Shaping a minibinder against dihydrofolate reductase

Our target is a dihydrofolate reductase from an uncultured bacterium, a member of the enzyme family that reduces dihydrofolate to tetrahydrofolate.

The target sequence is: MKISFVVALPRRGVMGKNNALPWHIPEDLKHFKSITSGKPVLMGRKTYESIGRPLPNRRNIVLSRNKEKLIPGVEIVSSIEEALSLLGSVQELCVIGGAEIFKLFEDKVTHLHITWVEKDIEGDIVFDTEFPWKHFKETSKEEHLQAPIPFVYVDYERL

We start from a minibinder of 93 residues: ELERQREKEERLRAIIESGSRSDMFNFVMDMDDFDDFVERLLNLMSEAFELKYDSERSGGPSPAAARRIEELKEEQLELLERNEERREREERQ

In silico complex, binder last:
């Protein structure tokens, strides 16, 4: 099973705030939709609450210790092991955040779909500063430098 | 169709008025395709969100930042109005 991170990050040495990039780049939203459509998405409770509803055309999995409330259109799990068991023979899982969820999957992630935003952004850690980049190789790069906020899509695979 | 376009415009107006980042995200997730009008509108919304975000880190917006955020909201409403007027003209033809 592929386990992918889908996230936008600032390029110039500043980690983002809670919930990744603090604003949306229209082209990046299209890219996110293209990558995740038709695939299971997994997120933390805070990320789900920020979105406010299940993403359409996708299986939505929310990792939360509190399973007391059933949410239509969402599968709630309390651990990574439960999430993976629920998915069975699924080909790819898209992990979409936040920071705590990315950290939990750090040892299991196989692919990265990173949008590198070419703007300095100050803030909280979205992605662990100790993330093991050395265990990943770049496999694809697509530059969008003419966009109003320049960005680069870079895909990585675990070595 | 006409009803779908009116619903889109009403939804966009609500997003502009509320300034809701999550509603903008969800609007994009519901779309099949982007036209030039929506892309221009989303760029204005994104600039406003960036300024609001930077201002919160600094203890609130400066007078200049607050003015620009309001100008961006006005620009978004003007863009939406022009699109509504264009659609209404095309319907009469």
């Amino acid at each position: 099973m592929k386990i992918s991170f889908v996230v936008a990050l600032p390029r110039r040495g500043v980690m983002g705030k809670n919930n990744a990039l603090p604003w949306h780049i229209p082209e990046d939203l299209k890219h996110f939709k293209s990558i995740t459509s038709g695939k299971p998405v997994l997120m933390g409770r805070k990320t789900y609450e920020s979105i406010g509803r299940p993403l359409p055309n996708r299986r939505n999995i929310v990792l939360s210790r509190n399973k007391e409330k059933l949410i239509p259109g969402v599968e709630i799990v309390s651990s990574i092991e439960e999430a993976l068991s629920l998915l069975g023979s699924v080909q790819e899982l898209c992990v979409i955040g936040g920071a705590e969820i990315f950290k939990l999957f750090e040892d299991k992630v196989t692919h990265l779909h990173i949008t590198w935003v070419e703007k300095d952004i100050e803030g909280d850690i979205v992605f662990d500063t100790e993330f093991p980049w050395k265990h990943f190789k770049e496999t694809s790069k697509e530059e969008h430098l003419q966009a109003p906020i320049p960005f680069v899509y870079v895909d990585y695979e675990r070595l | 169709e006409l009803e779908r376009q009116r619903e889109k415009e009403e939804r966009l107006r609500a997003i502009i008025e509320s300034g809701s980042r999550s509603d903008m995200f969800n609007f994009v997730m519901d779309m099949d395709d982007f036209d030039d009008f929506v892309e221009r509108l989303l760029n204005l919304m994104s600039e406003a969100f960036e300024l609001k975000y930077d201002s919160e880190r600094s203890g609130g917006p400066s007078p200049a930042a607050a003015r620009r955020i309001e100008e961006l909201k006005e620009e978004q409403l003007e863009l939406l109005e022009r699109n509504e007027e264009r659609r209404e003209r095309e319907e009469r033809q």

The site on the target combines helices and loops. L29, F32, I51, L55 and P56 form a hydrophobic patch, bordered by the positive charges of K30, K33, R53 and R58. Alongside runs the stretch from W23 to P26, with K119, E122 and I149 further out. The starting binder lays its second helix over the patch, passes K30 and K33 with the following loop, and runs its third helix past P26 and H24 toward K119.

Every structure and binding outcome here is computed, and none is measured. In each round, we make a substitution in the incumbent, the top-ranked design up to that point, and compare the result with it.

Round 1. V28W gives a poorer predicted binder. In the incumbent, V28 sits on the binder's second helix and rests against the target's L29. With tryptophan there, the model cannot place the binder reliably, so we have no new contacts to read. A reasonable inference is that a space suited to a compact valine has trouble taking an indole ring. Valine stays.

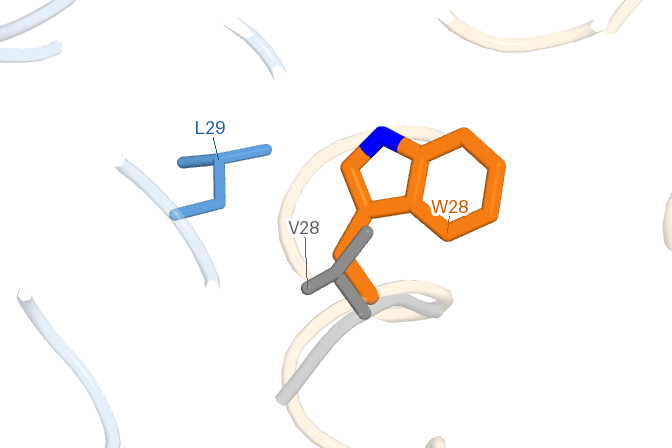
V28W beside the target's L29, with the old side chain in gray, the new one in orange and target residues in blue, as in all the close-ups. Here and below, any dashes link polar atoms that lie close in one sampled model; the discussion ignores those that don't recur across predictions.

Round 2. M29L is strongly disfavored by the calculation. The binder's M29, also on the second helix, lies among the target's L29, F32, K33, L55 and P56, while its backbone hydrogen-bonds to K33. The leucine variant has no dependable binding geometry. The exchange looks conservative, but leucine is shorter than methionine and forks closer to the backbone, so it may be unable to thread between these neighbors. We keep methionine.

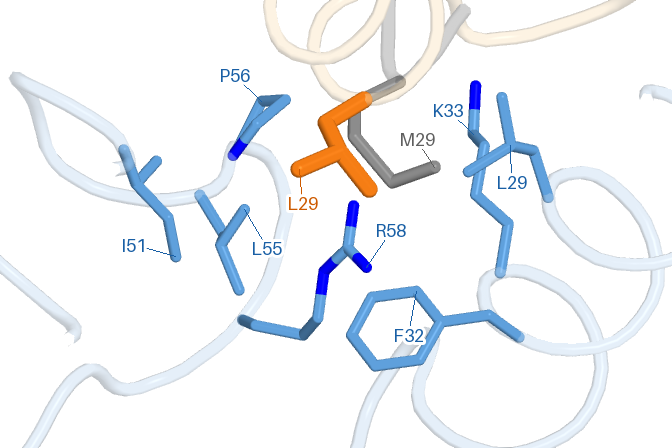
M29L among target residues including L29, F32, K33, L55 and P56.

Round 3. E39K is predicted to be tolerated, with essentially no change in rank. E39, on the binder's third helix, forms a salt bridge with the target's K30. Lysine gives that up and only grazes the target's E27. Elsewhere, the binder's M29 loses touch with P56, and its R57 loses a salt bridge to E122. Since even charge reversal makes little difference, the pairing with K30 probably contributes little, as is common for salt bridges exposed to water. The incumbent stands.

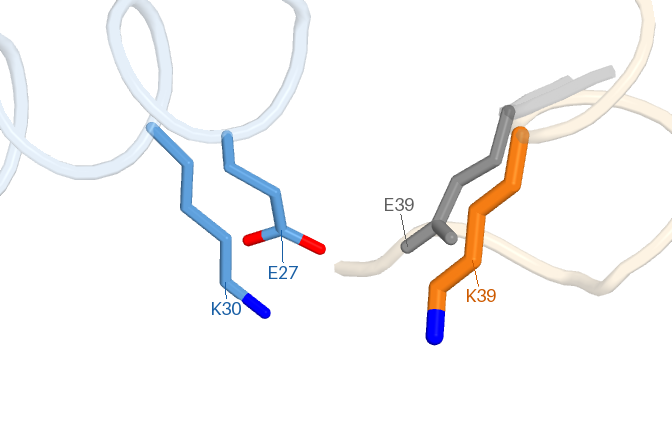
E39K with the target's E27 and K30.

Round 4. With L42H, the modelled interface deteriorates. L42, on the binder's third helix, leans against the ring of the target's P26, a simple meeting of nonpolar surfaces. The histidine variant cannot be positioned with confidence. Presumably a rigid, polar imidazole covers that proline less comfortably than an aliphatic side chain does. Leucine is retained.

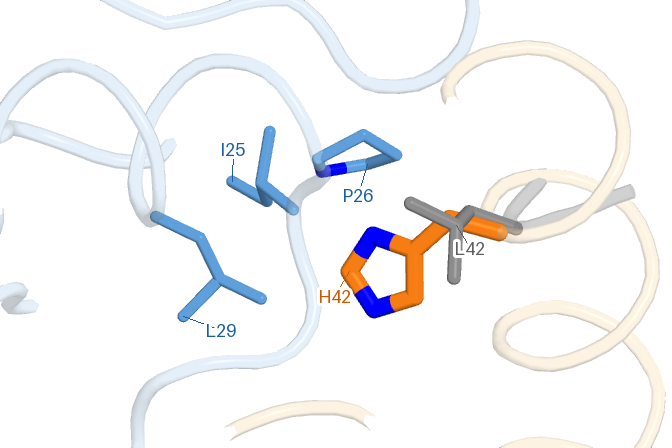
L42H near the target's I25, P26 and L29.

Round 5. F25Y ranks worse. From the second helix, the binder's F25 settles into the hydrophobic patch, against the target's L29, F32, I51 and L55. Tyrosine adds only a hydroxyl group, yet the prediction no longer arrives at a trustworthy complex. The likely difficulty is that this hydroxyl needs both room and a hydrogen-bonding partner, and a nonpolar pocket may offer neither. Phenylalanine remains.

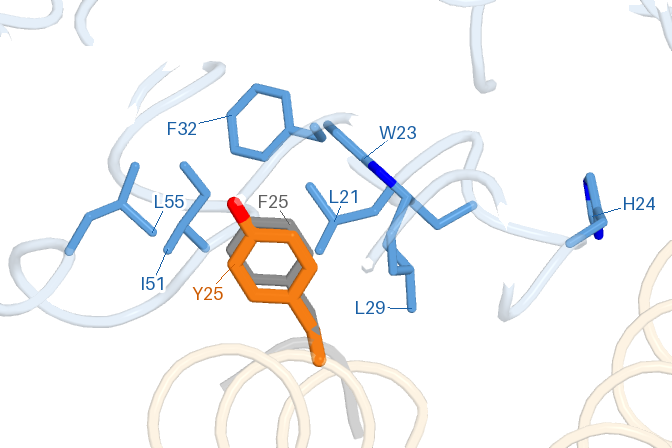
F25Y with surrounding target residues, including L29, F32, I51 and L55.

Round 6. E50N leaves the ranking about where it was. The binder's E50, on the third helix, lies against the target's K119 and forms a salt bridge with it. Asparagine instead touches W23 and hydrogen-bonds to the backbone of the target's H24. The binder's F49 also comes to rest on H24, while its N26 loses a backbone hydrogen bond to the target's R53. Either these changes balance or none matters much. We carry on with glutamate.

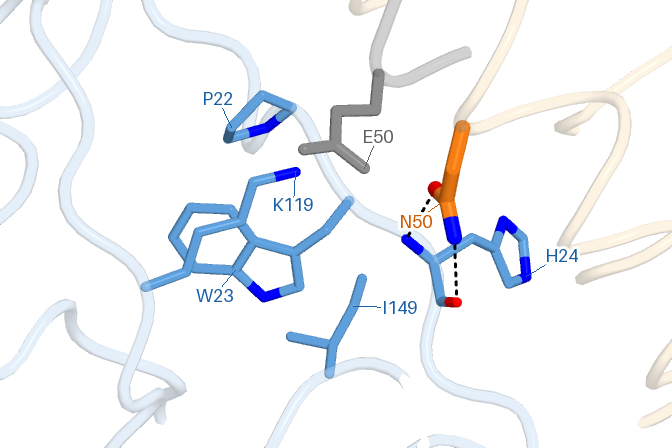
E50N with the target's W23, H24 and K119 among its neighbors.

Round 7. M31V is predicted to be advantageous. Position 31 lies in the binder's loop after the second helix, and its backbone hydrogen-bonds to the target's K33 with either side chain. Further off, the binder's Y53 gains contact with the target's W23, and its R57 loses the salt bridge to E122. These contacts do not clearly explain the gain. One possibility is that valine, branched next to the backbone, steadies the loop better than a flexible methionine. The V31 design becomes the incumbent.

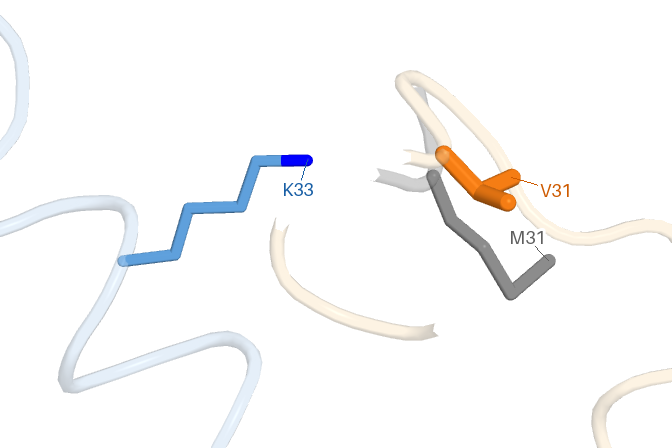
M31V next to the target's K33.

Round 8. D30T makes a far poorer predicted binder. D30, at the end of the binder's second helix, forms a salt bridge with the target's R53. Threonine lies against the target's P56 instead, and the binder's N26 also loses its hydrogen bonds to R53. The binder's R11 is no longer close to that arginine, but relief from this repulsion evidently does not compensate. I infer that the aspartate holds R53 where the binder can engage it, which a neutral side chain fails to do. Aspartate stays.

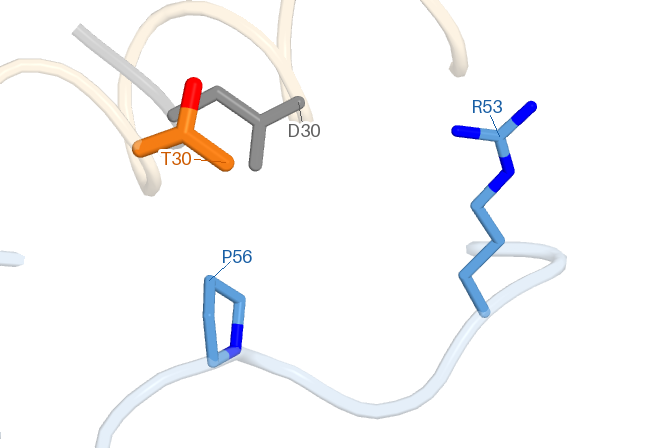
D30T with the target's R53 and P56.

Round 9. L42M is predicted to be tolerated but brings no advantage. Where leucine touches the target's P26, methionine spreads across H24, P26 and L29. Its neighbors shift too: the binder's F34 and E39 gain contact with P26 and its R21 gains a backbone hydrogen bond to H24, while its M24 and S46 lose P26 and its M29 loses the target's L29. Contact seems to be redistributed without net benefit. Taken with histidine, this suggests that position 42 needs a nonpolar side chain, with some latitude in shape. The incumbent keeps leucine.

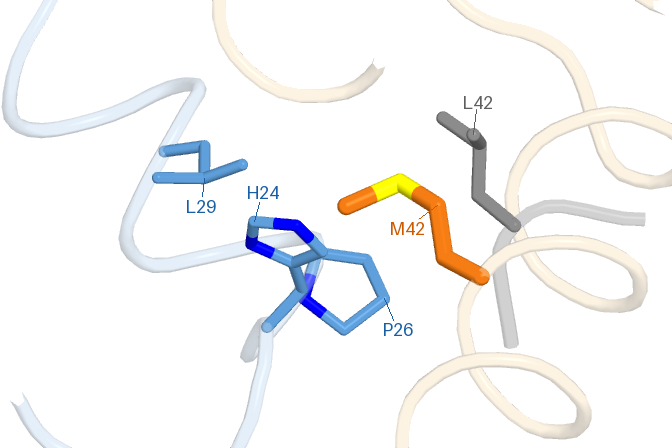
L42M with the target's H24, P26 and L29.

Round 10. With M29Q, the modelled interface improves. Glutamine preserves methionine's contacts with the target's F32, K33 and P56, along with the backbone hydrogen bond to K33. It gives up nonpolar contact with the target's L29 and L55, but hydrogen-bonds to the L29 backbone and to R58. Elsewhere, the binder's F49 takes up contact with H24 as its F25 lets go, and its R21 and Y53 disengage from the target's P22. Glutamine seems to offer the slender reach that leucine lacks, plus a tip suited to the polar groups at the edge of the patch. Q29 joins V31 in the new incumbent.

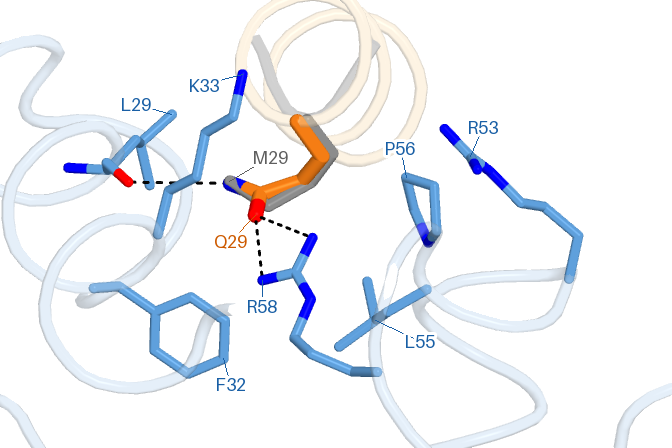
M29Q among target residues including L29, F32, K33, P56 and R58.

Round 11. V28D is predicted to be severely damaging. In the current incumbent, the binder's V28 touches the target's L29 and K30, and its backbone hydrogen-bonds to K33. With aspartate, no reliable placement emerges. The nearby lysines might seem to invite an acid, but pressing a carboxylate against a leucine probably costs too much in lost hydration. Together with tryptophan, this points to a need for something both small and nonpolar. We stay with valine.

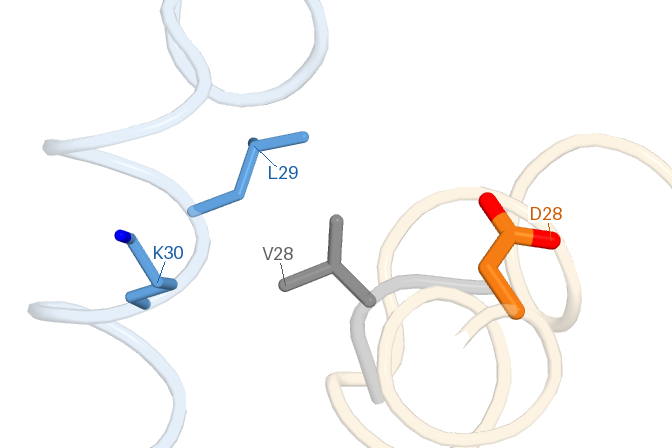
V28D, laid onto the earlier design's pose, with the target's L29 and K30.

Round 12. F34R ranks far worse. F34 belongs to the binder's loop and lies against the target's K30, where an aromatic ring can cover the lysine's hydrocarbon stem. The arginine variant leaves the model unsure how the proteins meet. The substitution removes that ring and brings a positive charge toward an already positive surface. Either could be responsible, as could a disturbance of the loop itself. Phenylalanine is kept.

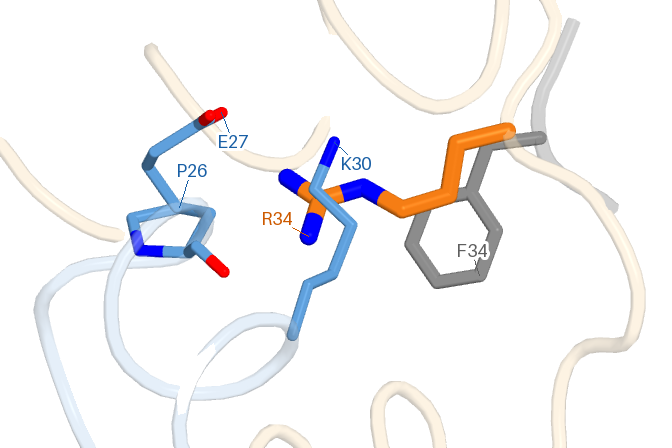
F34R, laid onto the earlier design's pose, with the target's P26, E27 and K30.

Round 13. For E39S, the calculation shows no real preference. The binder's glutamate again loses its salt bridge to the target's K30, and the short serine makes no lasting contact with the target. Glutamate, lysine and serine have now proved about equivalent here, which strengthens the inference that this salt bridge is dispensable. E39 remains in the incumbent.

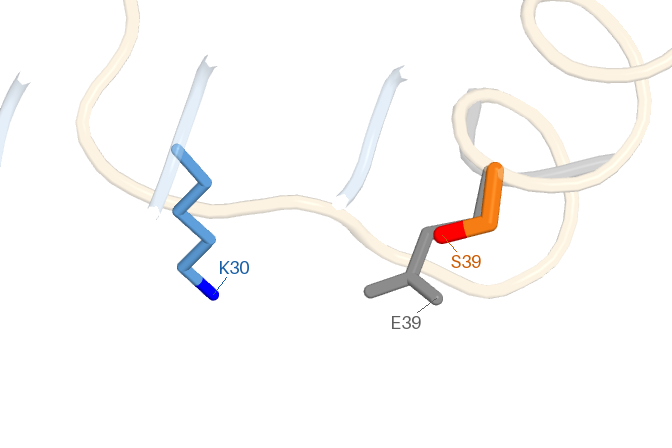
E39S beside the target's K30.

Round 14. Q29E ranks about level with the incumbent. Glutamate turns the hydrogen bond with the target's R58 into a salt bridge, keeps the contacts with K33 and P56, and adds L55. It loses F32 and the hydrogen bond to the target's L29 backbone, which a carboxylate cannot donate. Meanwhile, the binder's R21 engages P22, and its F25 replaces F49 against H24. The charge pairing may offset these losses. Across the variants at this position, the favored feature appears to be a slender side chain whose polar tip reaches R58, charged or not. Glutamine is retained.

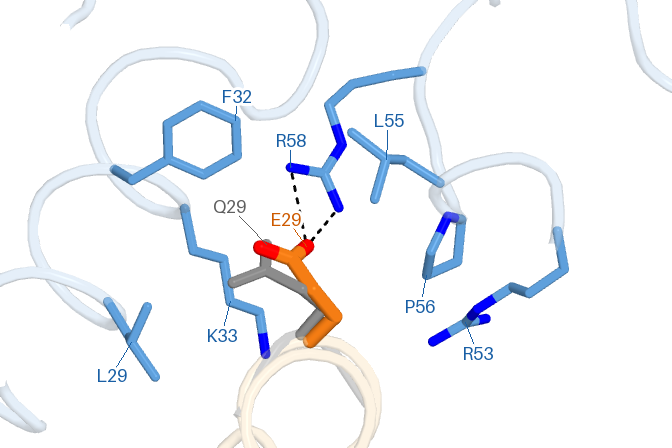
Q29E among target residues including L29, K33, L55, P56 and R58.

Round 15. E50A is predicted to be neutral. The binder's E50 now touches the target's I149 as well as pairing with K119. Alanine merely brushes I149. The binder's Q29 also loses its hydrogen bond to the target's L29 backbone, and its F49 leaves H24. That most of the side chain can go without a penalty suggests that it carries little of the interface. The incumbent is unchanged.

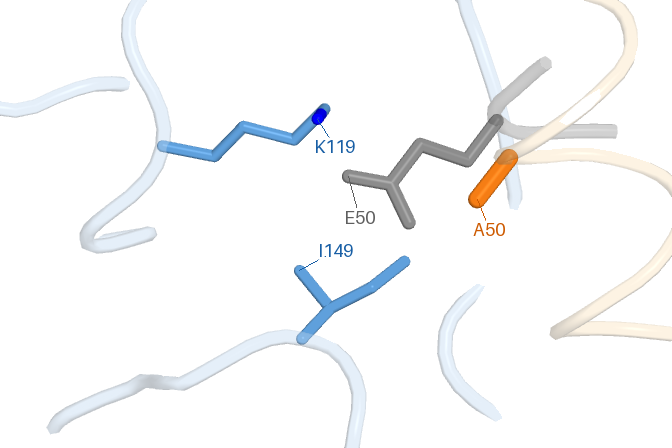
E50A with the target's K119 and I149.

Round 16. E50T yields neither a better nor a poorer predicted binder. Threonine keeps contact with the target's I149 and loses K119, while the binder's R21 and Y53 both pick up contact with the target's P22. Asparagine, alanine and threonine all forgo the salt bridge and all rank much like glutamate, so this position appears permissive. We keep E50.

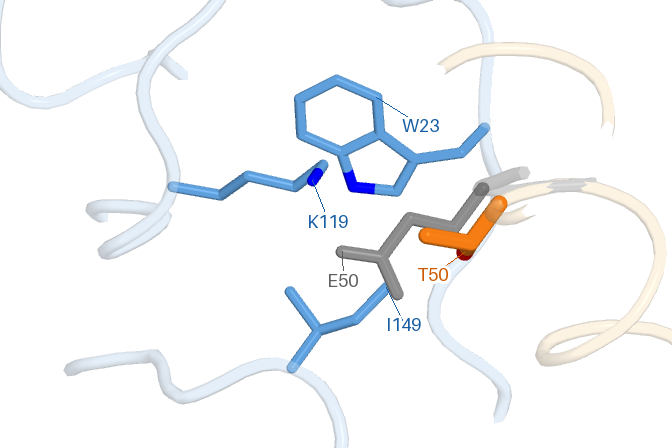
E50T with the target's W23, K119 and I149.

Round 17. S46N is disfavored by the calculation. S46, on the binder's third helix, hydrogen-bonds to the backbone of the target's H24 and touches P26. Asparagine maintains both interactions and makes further contact with H24, so the contacts alone do not account for the decline. Perhaps the larger amide crowds a close approach, or sits less comfortably in the helix. Serine stays.

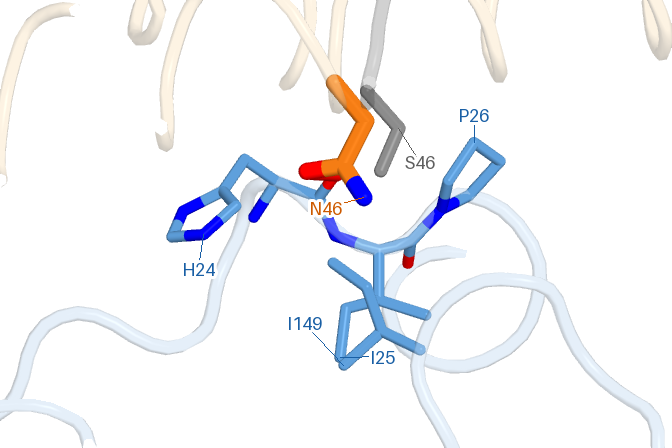
S46N with the target's H24, I25, P26 and I149.

Round 18. Y53A gives a better predicted binder. The binder's Y53, further along the third helix, rests against the target's K17, whereas alanine has no persistent contact with the target. Losing a contact does not itself explain an improvement. The bulky ring may have hindered the seating of the helix, or alanine may help through its strong helical preference. A53 is carried forward.

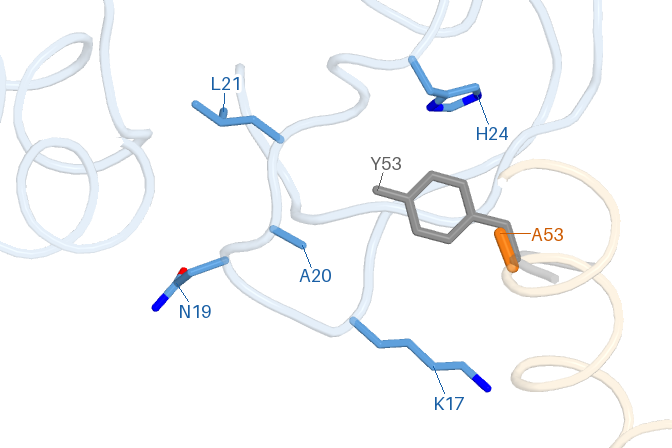
Y53A near the target's K17, N19, A20, L21 and H24.

The best design overall is therefore M29Q+M31V+Y53A. It ranks far better than the starting design, and its interface is predicted with confidence.

Its sequence is: ELERQREKEERLRAIIESGSRSDMFNFVQDVDDFDDFVERLLNLMSEAFELKADSERSGGPSPAAARRIEELKEEQLELLERNEERREREERQ

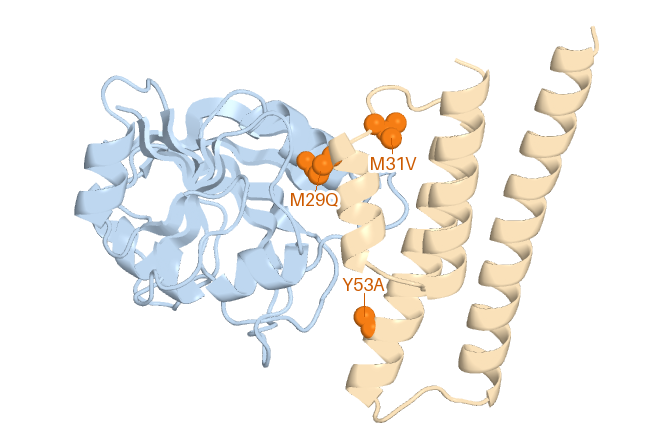
The final complex, with the target in pale blue, the binder in pale orange and the side chains that differ from the start as orange spheres.

So what does this target want from a binder? The predictions favor a closely fitted nonpolar center: phenylalanine at binder position 25 in the pocket of the target's L29, F32, I51 and L55, and a compact valine at 28 against L29. They also favor F34 over the target's K30, and leucine or methionine at 42 over P26. At the polar rim, they favor glutamine or glutamate at binder position 29 to reach R58, aspartate at 30 to pair with the target's R53, and a small serine at 46 for the H24 backbone. Valine at 31 and alanine at 53 are preferred to the larger originals, for less certain reasons, while positions 39 and 50 accept varied side chains despite their salt bridges.

The calculations argue against a hydroxyl on the ring at binder position 25, bulk or negative charge at 28, leucine's early branch at 29, and trading the acid at 30 for threonine. They likewise disfavor arginine at 34, histidine at 42 and asparagine at 46. Above all, they favor side chains that match the shape and polarity of the hydrophobic patch and its arginine rim, with little reward simply for touching more of the target.